The target is a DUF402 domain-containing protein from unclassified Nocardioides.

Target sequence: MGWVTEDGLHEGYLVPQFVDGQRAVGTTGGGIPDDQVASGPEVQAADGTWSYPTRPAGEVTGWVICCDCRVQDSFRYTTWVGPVFTRVPSKALEDPKALRVYATDEDVVFVSDREDVHEVAHDLWRSEHAFGADALGEVEAAAQAAAAAKERLDAAVSIARASGETWEAIGRAAGMARQSAQGRWGTSPDAGSAGDR

Starting binder sequence: MRLRLRSVSHRPVRRRGKESLRLVFKFYDEDEEENYIFTVDVKNYELAEEIRRLVEANRGDPGRIAREVAAIARRQ

Computed backbone of the complex, before any changes:
């Protein structure tokens, strides 16, 4: 799973890294065995078919946060190389917030899809590299969360009124005065009839 | 310009609250020794597979890839 700045110039992602520091390509499927990881560009065989070179998943020692940074008005890019999650030998040693991750060989290419790993990597990419360039994205996300919370609260108040709760009880639960709750929600025709208190 | 396809990959992305599939094409220009990238966001796997096949069939013609990918993206 990947992240893009609002200007579209920076794309962050997480990829396997091998013991020698080579980074995997972010390709899965296509006949690649479960215990192999695509390790470089496609190559064309003499018969015209294309395939990825692979390396054993057992050679993966971590996952590195990267960003492909495009040049404005160009297809050229550079790659920023960020923090590395260290592959640990057992689940007991795993702590994604401390950049330690356990994965079987079959799961190596899917580590970036784990929400717990993805969230840590996203935060590090944002704070160490993409901060400022993604500020409008953060504003948008925060505004959407606030709108969703408002909708949930409005719905909860509607249900409470339909169940006969007073404006005083709703106000207390919502942290506001009775008059404020009644003013905010009391214009709904579906509000309960427990009274204007 | 002699472009070699480095990778074709896809991943789910969220931008401006919308989810889509992002196709990522990375090329290596053997003459300039430079890396090139372009991306396209599509609504579903069917479009993603259509575009993957197009790129694989036209690896030596980045201009055609760009035109045909734009046409497919406009249909969504």
């Amino acid at each position: 799973m990947g992240w893009v700045t609002e200007d579209g110039l920076h794309e962050g992602y997480l990829v396997p890294q091998f013991v020698d520091g080579q980074r995997a390509v972010g390709t899965t499927g296509g006949g690649i065995p479960d215990d192999q990881v695509a390790s470089g560009p496609e190559v064309q065989a003499a018969d015209g078919t294309w395939s990825y070179p692979t390396r054993p998943a057992g050679e993966v020692t971590g996952w590195v946060i990267c960003c492909d940074c495009r040049v404005q008005d160009s297809f050229r890019y550079t790659t920023w190389v960020g923090p590395v999650f260290t592959r640990v030998p057992s689940k007991a040693l795993e702590d994604p917030k401390a950049l330690r991750v356990y994965a079987t060989d079959e799961d190596v290419v899917f580590v970036s899809d784990r929400e717990d790993v993805h969230e840590v990597a996203h935060d590090l990419w944002r704070s160490e590299h993409a901060f400022g360039a993604d500020a409008l994205g953060e504003v948008e996300a925060a505004a959407q969360a606030a709108a969703a919370a408002k909708e949930r609260l409005d719905a909860a108040v509607s249900i409470a009124r339909a169940s006969g709760e007073t404006w005083e009880a709703i106000g207390r639960a919502a942290g506001m005065a009775r008059q404020s709750a009644q003013g905010r929600w009391g214009t709904s025709p579906d509000a309960g009839s427990a009274g204007d208190r | 310009m002699r472009l070699r396809l480095r990778s074709v990959s896809h991943r789910p992305v969220r931008r401006r609250g919308k989810e889509s599939l992002r196709l990522v094409f990375k090329f290596y220009d053997e003459d300039e020794e430079e890396n090139y990238i372009f991306t396209v966001d599509v609504k579903n796997y069917e479009l993603a597979e259509e575009i993957r096949r197009l790129v694989e069939a036209n690896r030596g013609d980045p201009g055609r890839i760009a035109r045909e990918v734009a046409a497919i993206a406009r249909r969504q």

All structures and binding effects described here are computed, not measured.

## Positions 4 and 15

Would alanine in place of the binder's Arg4, with tyrosine in place of Arg15, likely compromise its hold on the target? Unlikely; the hold would probably tighten greatly, and this design becomes the current lead.

Both sit on the binder's first strand. Arg4 only grazes the target, and alanine makes no lasting contact. Tyr15 keeps arginine's hydrogen bond to the backbone of target Glu6 while laying its ring against Val4, Thr5, Glu6 and Gly8. That broader fit may explain the gain, though the mutations are not tested separately.

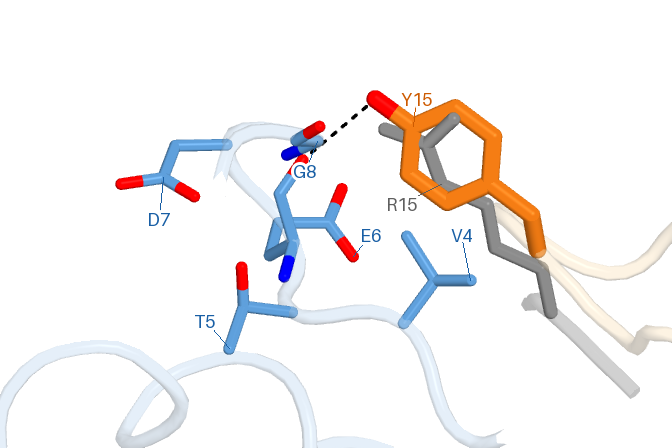
Tyrosine in place of Arg15 beside target Val4 through Gly8, with the old side chain gray, the new one orange and target residues blue. Throughout, dashed lines are the polar contacts of just the one model drawn; the text follows the consensus of the predictions, so the two can differ.

## Positions 11 and 13

Is a design with glutamate in place of Arg11 and serine in place of Val13 predicted to be a stronger binder? No, a far weaker one.

In the current lead's first strand, Arg11 forms a salt bridge with target Glu11 and leans on target Tyr13, while Val13 touches target Gly2 and Val4. The new design has no reliable modelled placement. Facing acid with acid could be responsible, as could losing valine's nonpolar surface.

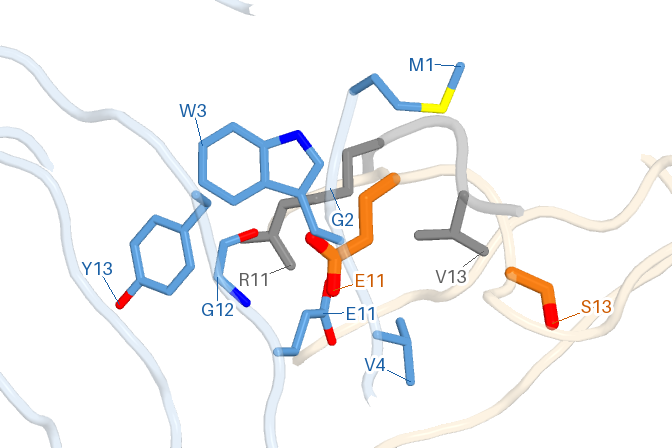
Glutamate in place of Arg11 and serine in place of Val13, overlaid on the earlier pose near target Gly2, Val4, Glu11 and Tyr13.

## Position 16

Is lysine in place of Arg16 predicted to strengthen or weaken binding? Neither; predicted binding stays about the same, and the current lead is kept.

From a binder loop, Arg16 makes a salt bridge with target Glu6 and a hydrogen bond to its backbone. Lysine simply rests against Glu6. Those bonds appear dispensable, at least when the positive charge remains.

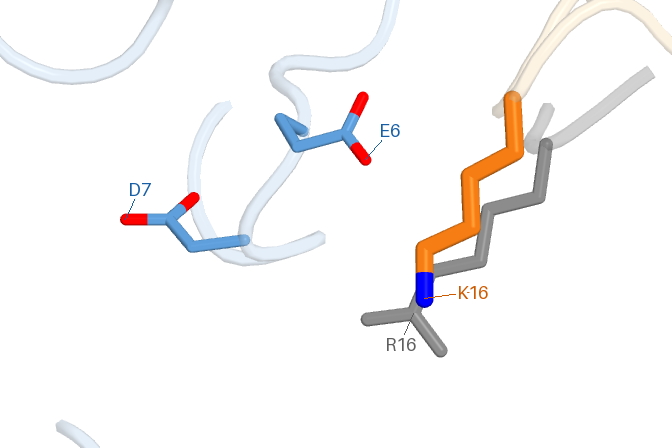
Lysine in place of Arg16, beside target Glu6 and Asp7.

## Positions 7 and 26

Is predicted binding diminished with asparagine in place of Ser7 and aspartate in place of Lys26? Yes, severely.

Ser7 only brushes target Val25 and Gly26. Lys26, on the binder's second strand, does much more: it pairs with target Asp68, hydrogen-bonds to Tyr13 and lies against Tyr77. The new design cannot be placed with confidence. Losing these contacts and facing Asp68 with another acid is a plausible cause, though Asn7 may contribute.

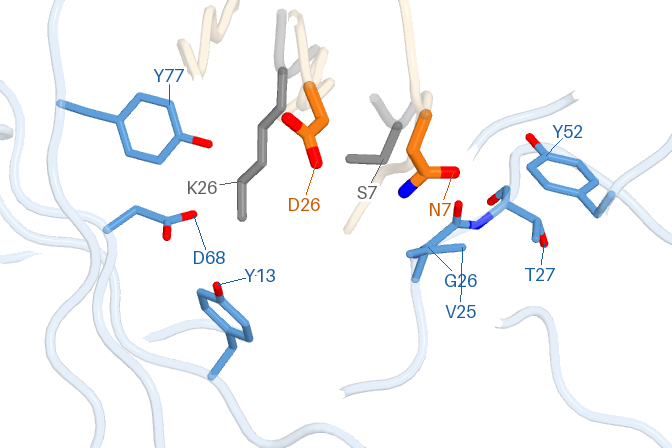
Asparagine in place of Ser7 and aspartate in place of Lys26, overlaid on the earlier pose near target Tyr13, Val25, Gly26, Asp68 and Tyr77.

## Positions 15 and 59

Does the binder gain or lose predicted affinity with lysine in place of Tyr15 and threonine in place of Arg59? It loses a great deal.

No dependable pose emerges. Lysine lacks the flat ring that Tyr15 sets against target Val4 and its neighbors. Arg59, in a binder loop, forms a salt bridge with target Glu42 and rests on Trp50, a role threonine seems too short and neutral to fill. Either loss could matter.

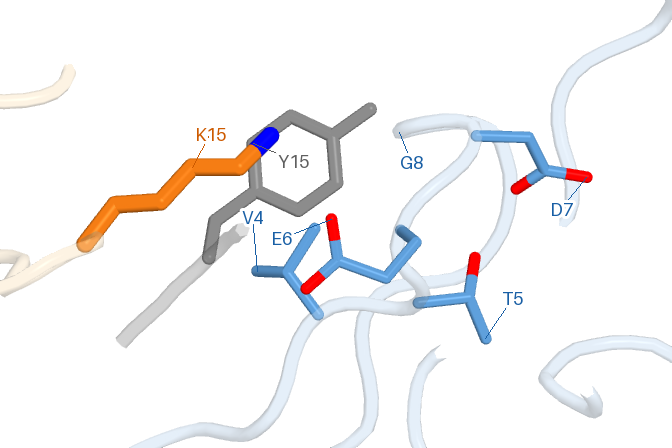
Lysine in place of Tyr15, beside target Val4 through Gly8.

## Position 59

Would glutamate in place of Arg59 likely compromise the binder's hold? Yes, likely by a wide margin.

The salt bridge to target Glu42 disappears, and glutamate hardly reaches Trp50. Elsewhere, the binder's Glu56 ends up near the like charge of Glu42, and its Val8 loses a backbone hydrogen bond to target Thr28. A new bridge from binder Arg11 to target Asp68 does not compensate. This lone mutation suggests that the Glu42 and Trp50 patch favors a long, positive partner.

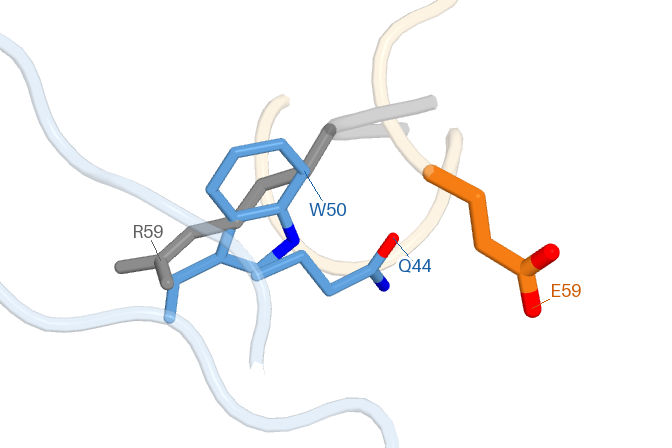
Glutamate in place of Arg59 near target Gln44 and Trp50, with the old binder overlaid on the new pose.

## Positions 9 and 26

Do asparagine in place of Ser9 and glycine in place of Lys26 make a stronger predicted binder? No, a much weaker one.

The design's position on the target becomes uncertain. Ser9 sits against target Gly26, where asparagine may fit less well. Glycine has no side chain to reach target Asp68, Tyr13 or Tyr77, and its flexibility can also unsettle a strand.

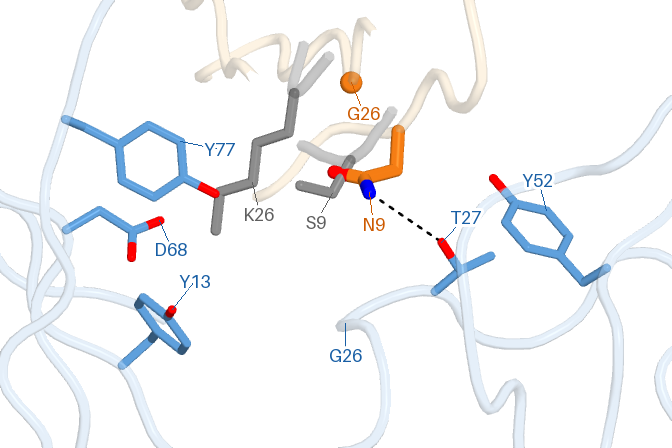
Asparagine in place of Ser9 and glycine in place of Lys26, near target Tyr13, Gly26, Asp68 and Tyr77.

## Positions 11 and 59

Are methionine in place of Arg11 and phenylalanine in place of Arg59 predicted to strengthen or weaken binding? They are predicted to weaken it sharply.

No convincing complex forms in the prediction. Both replacements could in principle lie against the target's aromatic Tyr13 and Trp50, but neither can form the arginines' salt bridges to Glu11 and Glu42. Nonpolar bulk seems a poor substitute for charge at one or both sites.

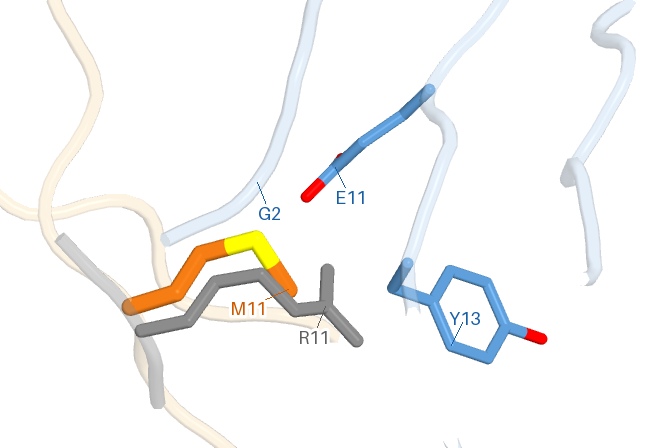
Methionine in place of Arg11, overlaid on the earlier pose near target Gly2, Glu11 and Tyr13.

## Positions 36 and 37

Is computed binding diminished with leucine in place of Tyr36 and proline in place of Ile37? Yes, drastically.

On the binder's third strand, Tyr36 lies against target Phe75 and Arg76. Ile37 touches Asp68, Arg70 and Tyr77, and its backbone hydrogen-bonds with that of Phe75. The new design finds no trustworthy pose. Proline lacks an amide hydrogen and distorts strands, so it may spoil this pairing, while leucine gives up an aromatic face.

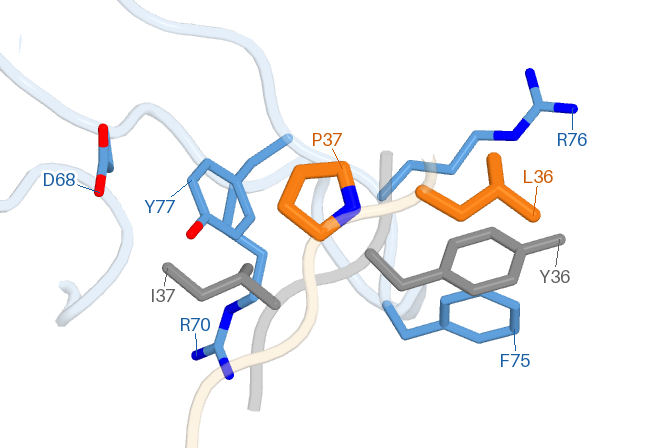
Leucine in place of Tyr36 and proline in place of Ile37, near target Asp68, Arg70, Phe75, Arg76 and Tyr77.

## Positions 14 and 15

Is predicted affinity gained or lost with glutamate in place of Arg14 and valine in place of Tyr15? Much of it is lost.

The binding arrangement is left unresolved. Valine is probably too small to cover tyrosine's patch from target Val4 to Gly8. Arg14 has only glancing contact with target Met1 and Gly2, but reversing its charge could still matter, so the loss cannot be pinned on valine.

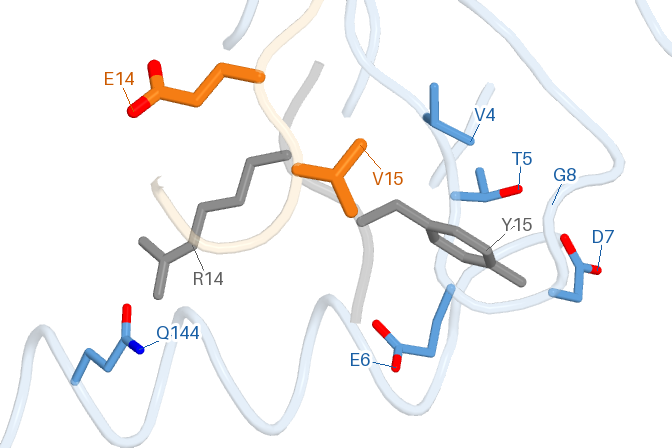
Glutamate in place of Arg14 and valine in place of Tyr15, near target Val4 through Gly8 and Gln144.

## Positions 16 and 36

Would tyrosine in place of Arg16, with leucine in place of Tyr36, likely compromise the hold on the target? Yes, probably to a large degree.

The modelled placement is unreliable. Unlike lysine, tyrosine removes the positive charge beside target Glu6. Leucine again takes away the ring that meets target Phe75 and Arg76. Both designs containing Leu36 fare poorly, but neither isolates it.

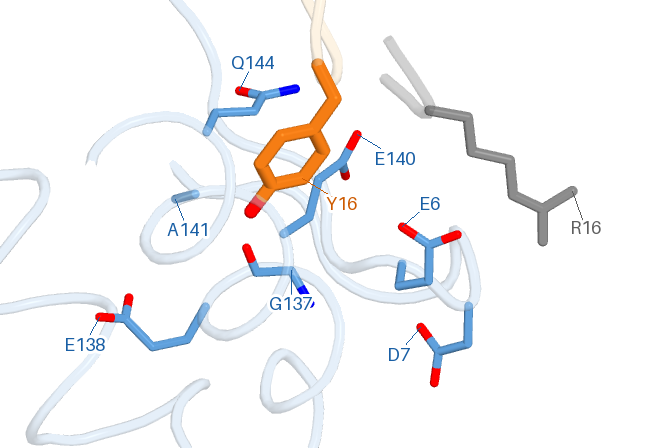
Tyrosine in place of Arg16, overlaid on the earlier pose near target Glu6, Asp7, Glu138 and Glu140.

## Positions 5 and 26

Is a design with aspartate in place of Leu5 and leucine in place of Lys26 expected to be a stronger binder? No, it is expected to be far weaker.

It has no well-defined pose. Leu5 scarcely meets target Pro41, so aspartate might act by disturbing the binder's own strand. Leucine at 26 cannot pair with target Asp68. Acidic, tiny and nonpolar replacements for Lys26 all accompany large losses, hinting that its charge matters, although each comes with another mutation.

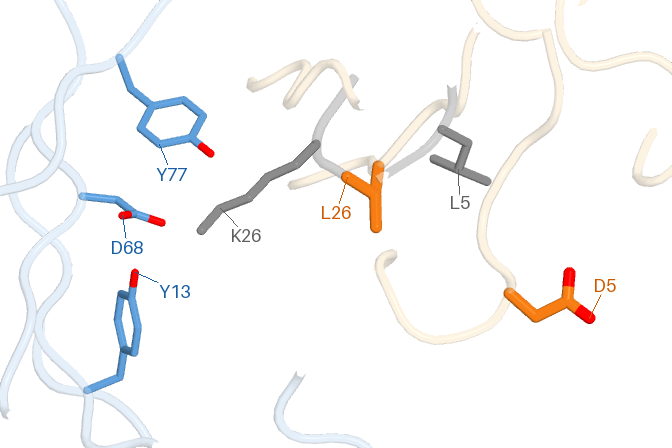
Aspartate in place of Leu5 and leucine in place of Lys26, with target Tyr13, Asp68 and Tyr77.

## Position 9

Is isoleucine in place of Ser9 predicted to strengthen or weaken binding? It is predicted to strengthen it, and this design becomes the current lead.

Isoleucine touches target Gly26, as serine does, but the surrounding contacts shift. Binder Arg6, Val8 and Arg14 gain backbone hydrogen bonds to target Glu42, Tyr52 and Val4, respectively. Val8 lets go of target Thr28, and Lys26 loses its hydrogen bond to target Tyr13. Isoleucine's branched side chain favors strands, so it may help the first strand settle along the target.

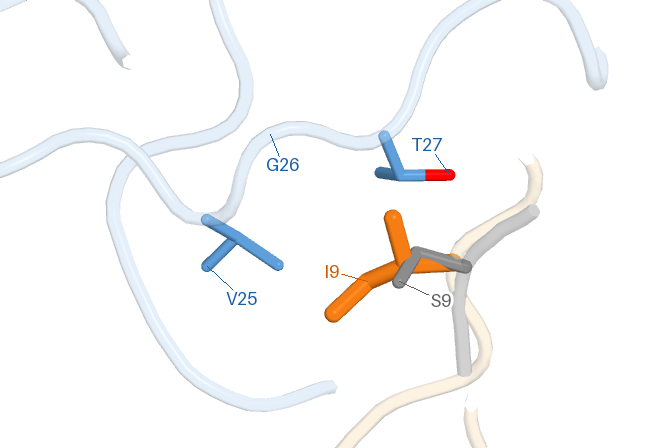
Isoleucine in place of Ser9, beside target Val25, Gly26 and Thr27.

## Positions 16 and 66

Is predicted binding diminished with lysine in place of Arg16 and phenylalanine in place of Ala66? No, it is enhanced, and both mutations join the current lead.

Lys16 again touches target Glu6 without arginine's bonds. On the binder's second helix, Ala66 has no lasting target contact, whereas phenylalanine reaches target Phe75. Binder His10 also gains a backbone hydrogen bond with target Thr27 and contact with Gly29. Since Lys16 alone changes little in an earlier design, the aromatic pairing is the likelier explanation, though Phe66 is not tested alone.

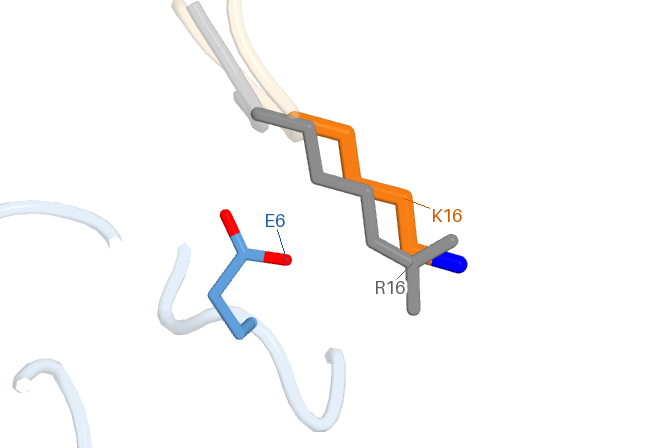
Lysine in place of Arg16, beside target Glu6.

## Positions 19 and 52

Does the binder gain or lose predicted affinity with lysine in place of Glu19 and phenylalanine in place of Arg52? Neither; it is about unchanged, and the current lead stays.

Lys19, on the second strand, rests on target Met1, which glutamate only skims. Phe52, on the first helix, reaches target Gly29, where arginine has no stable contact. Meanwhile, binder His10 leaves Gly29 and Phe38 leaves target Phe75, so gains and losses may cancel.

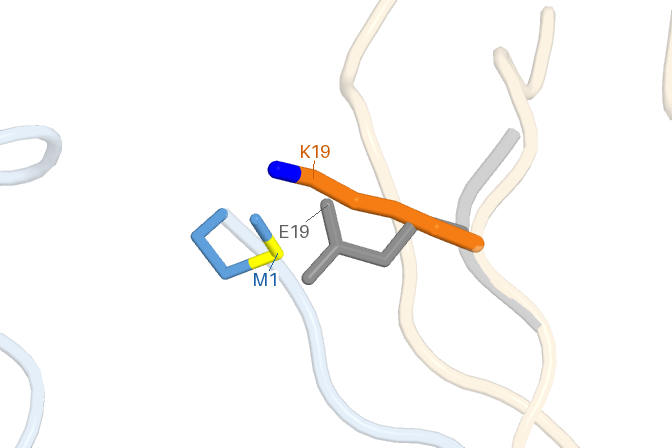
Lysine in place of Glu19, beside target Met1.

## Positions 6 and 12

Would leucine in place of Arg6, with tyrosine in place of Pro12, likely compromise the binder's hold? Yes, it would probably loosen.

Arg6 lies against target Pro41 and shares a backbone hydrogen bond with Glu42. Leucine loses that bond and only grazes Pro41. Tyr12 keeps proline's backbone bond to target Gly2. Binder Ser7 and Val8 also lose their contacts with target Tyr52, suggesting that this end of the strand lifts away, though either mutation could be responsible.

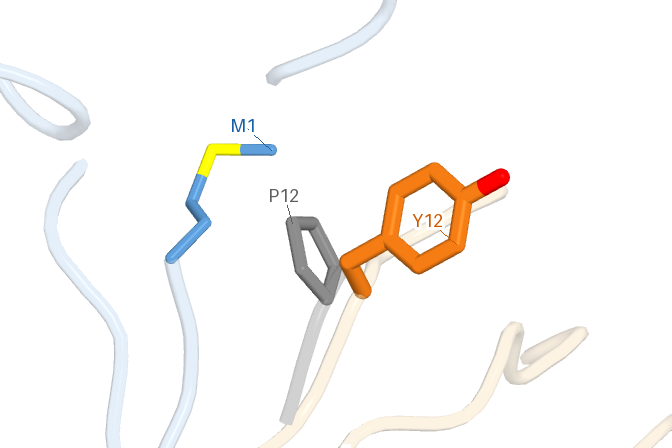
Tyrosine in place of Pro12, near target Met1.

## Position 14

Does glutamate in place of Arg14 make a stronger predicted binder? No, a far weaker one.

Both residues make backbone hydrogen bonds with target Gly2 and Val4, so local contacts do not explain the drop. Farther along the strand, binder Arg6, Ser7 and Ile9 lose contacts with target Glu42, Tyr52 and Val25, respectively. Extra negative charge may suit this acid-rich surface poorly, which would also fit the earlier design containing Glu14.

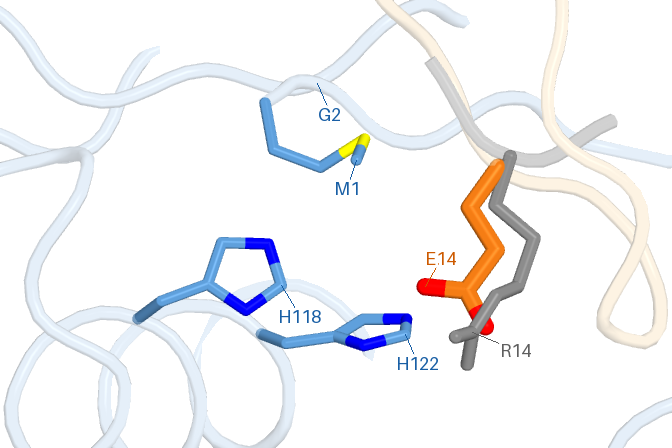
Glutamate in place of Arg14, with target Met1, Gly2, His118 and His122.

## What this target wants

The best design overall carries Ala4, Ile9, Tyr15, Lys16 and Phe66. It has a confidently modelled interface and is predicted to bind far better than the starting binder.

Final binder sequence: MRLALRSVIHRPVRYKGKESLRLVFKFYDEDEEENYIFTVDVKNYELAEEIRRLVEANRGDPGRIFREVAAIARRQ

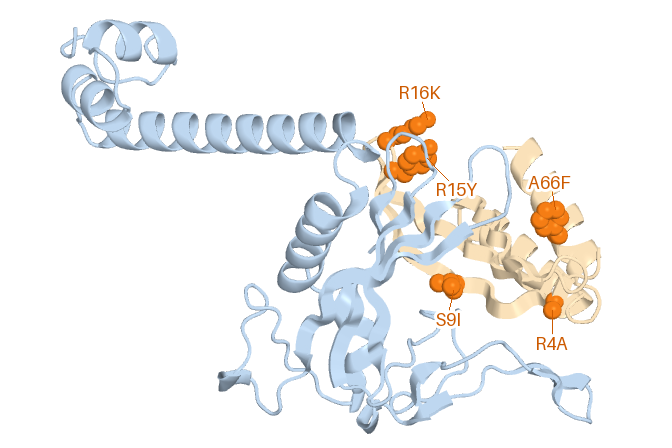
The final complex, with the target pale blue, the binder pale orange and side chains that differ from the start as orange spheres.

The predictions favor a first strand that runs closely along the target, making backbone hydrogen bonds to target Gly2, Val4, Thr27, Glu42 and Tyr52. Isoleucine suits binder position 9, and tyrosine at 15 covers the patch around target Val4 and Glu6.

They also favor long, positive side chains opposite the target's acids: Arg59 at Glu42, Lys26 at Asp68 and Arg11 at Glu11. Only Arg59 among these is tested alone. Position 16 accepts arginine or lysine. Around target Phe75, Arg76 and Tyr77, the favored arrangement is aromatic and nonpolar, with binder Tyr36, Ile37, Phe38 and Phe66.

The clearest thing to avoid is glutamate at binder position 14 or 59, since each alone causes a large predicted loss. Paired mutations also argue, less firmly, against removing the positive charge at 11 or 26, replacing Arg6 with leucine, giving up the ring at 15 or 36, or putting proline in the third strand.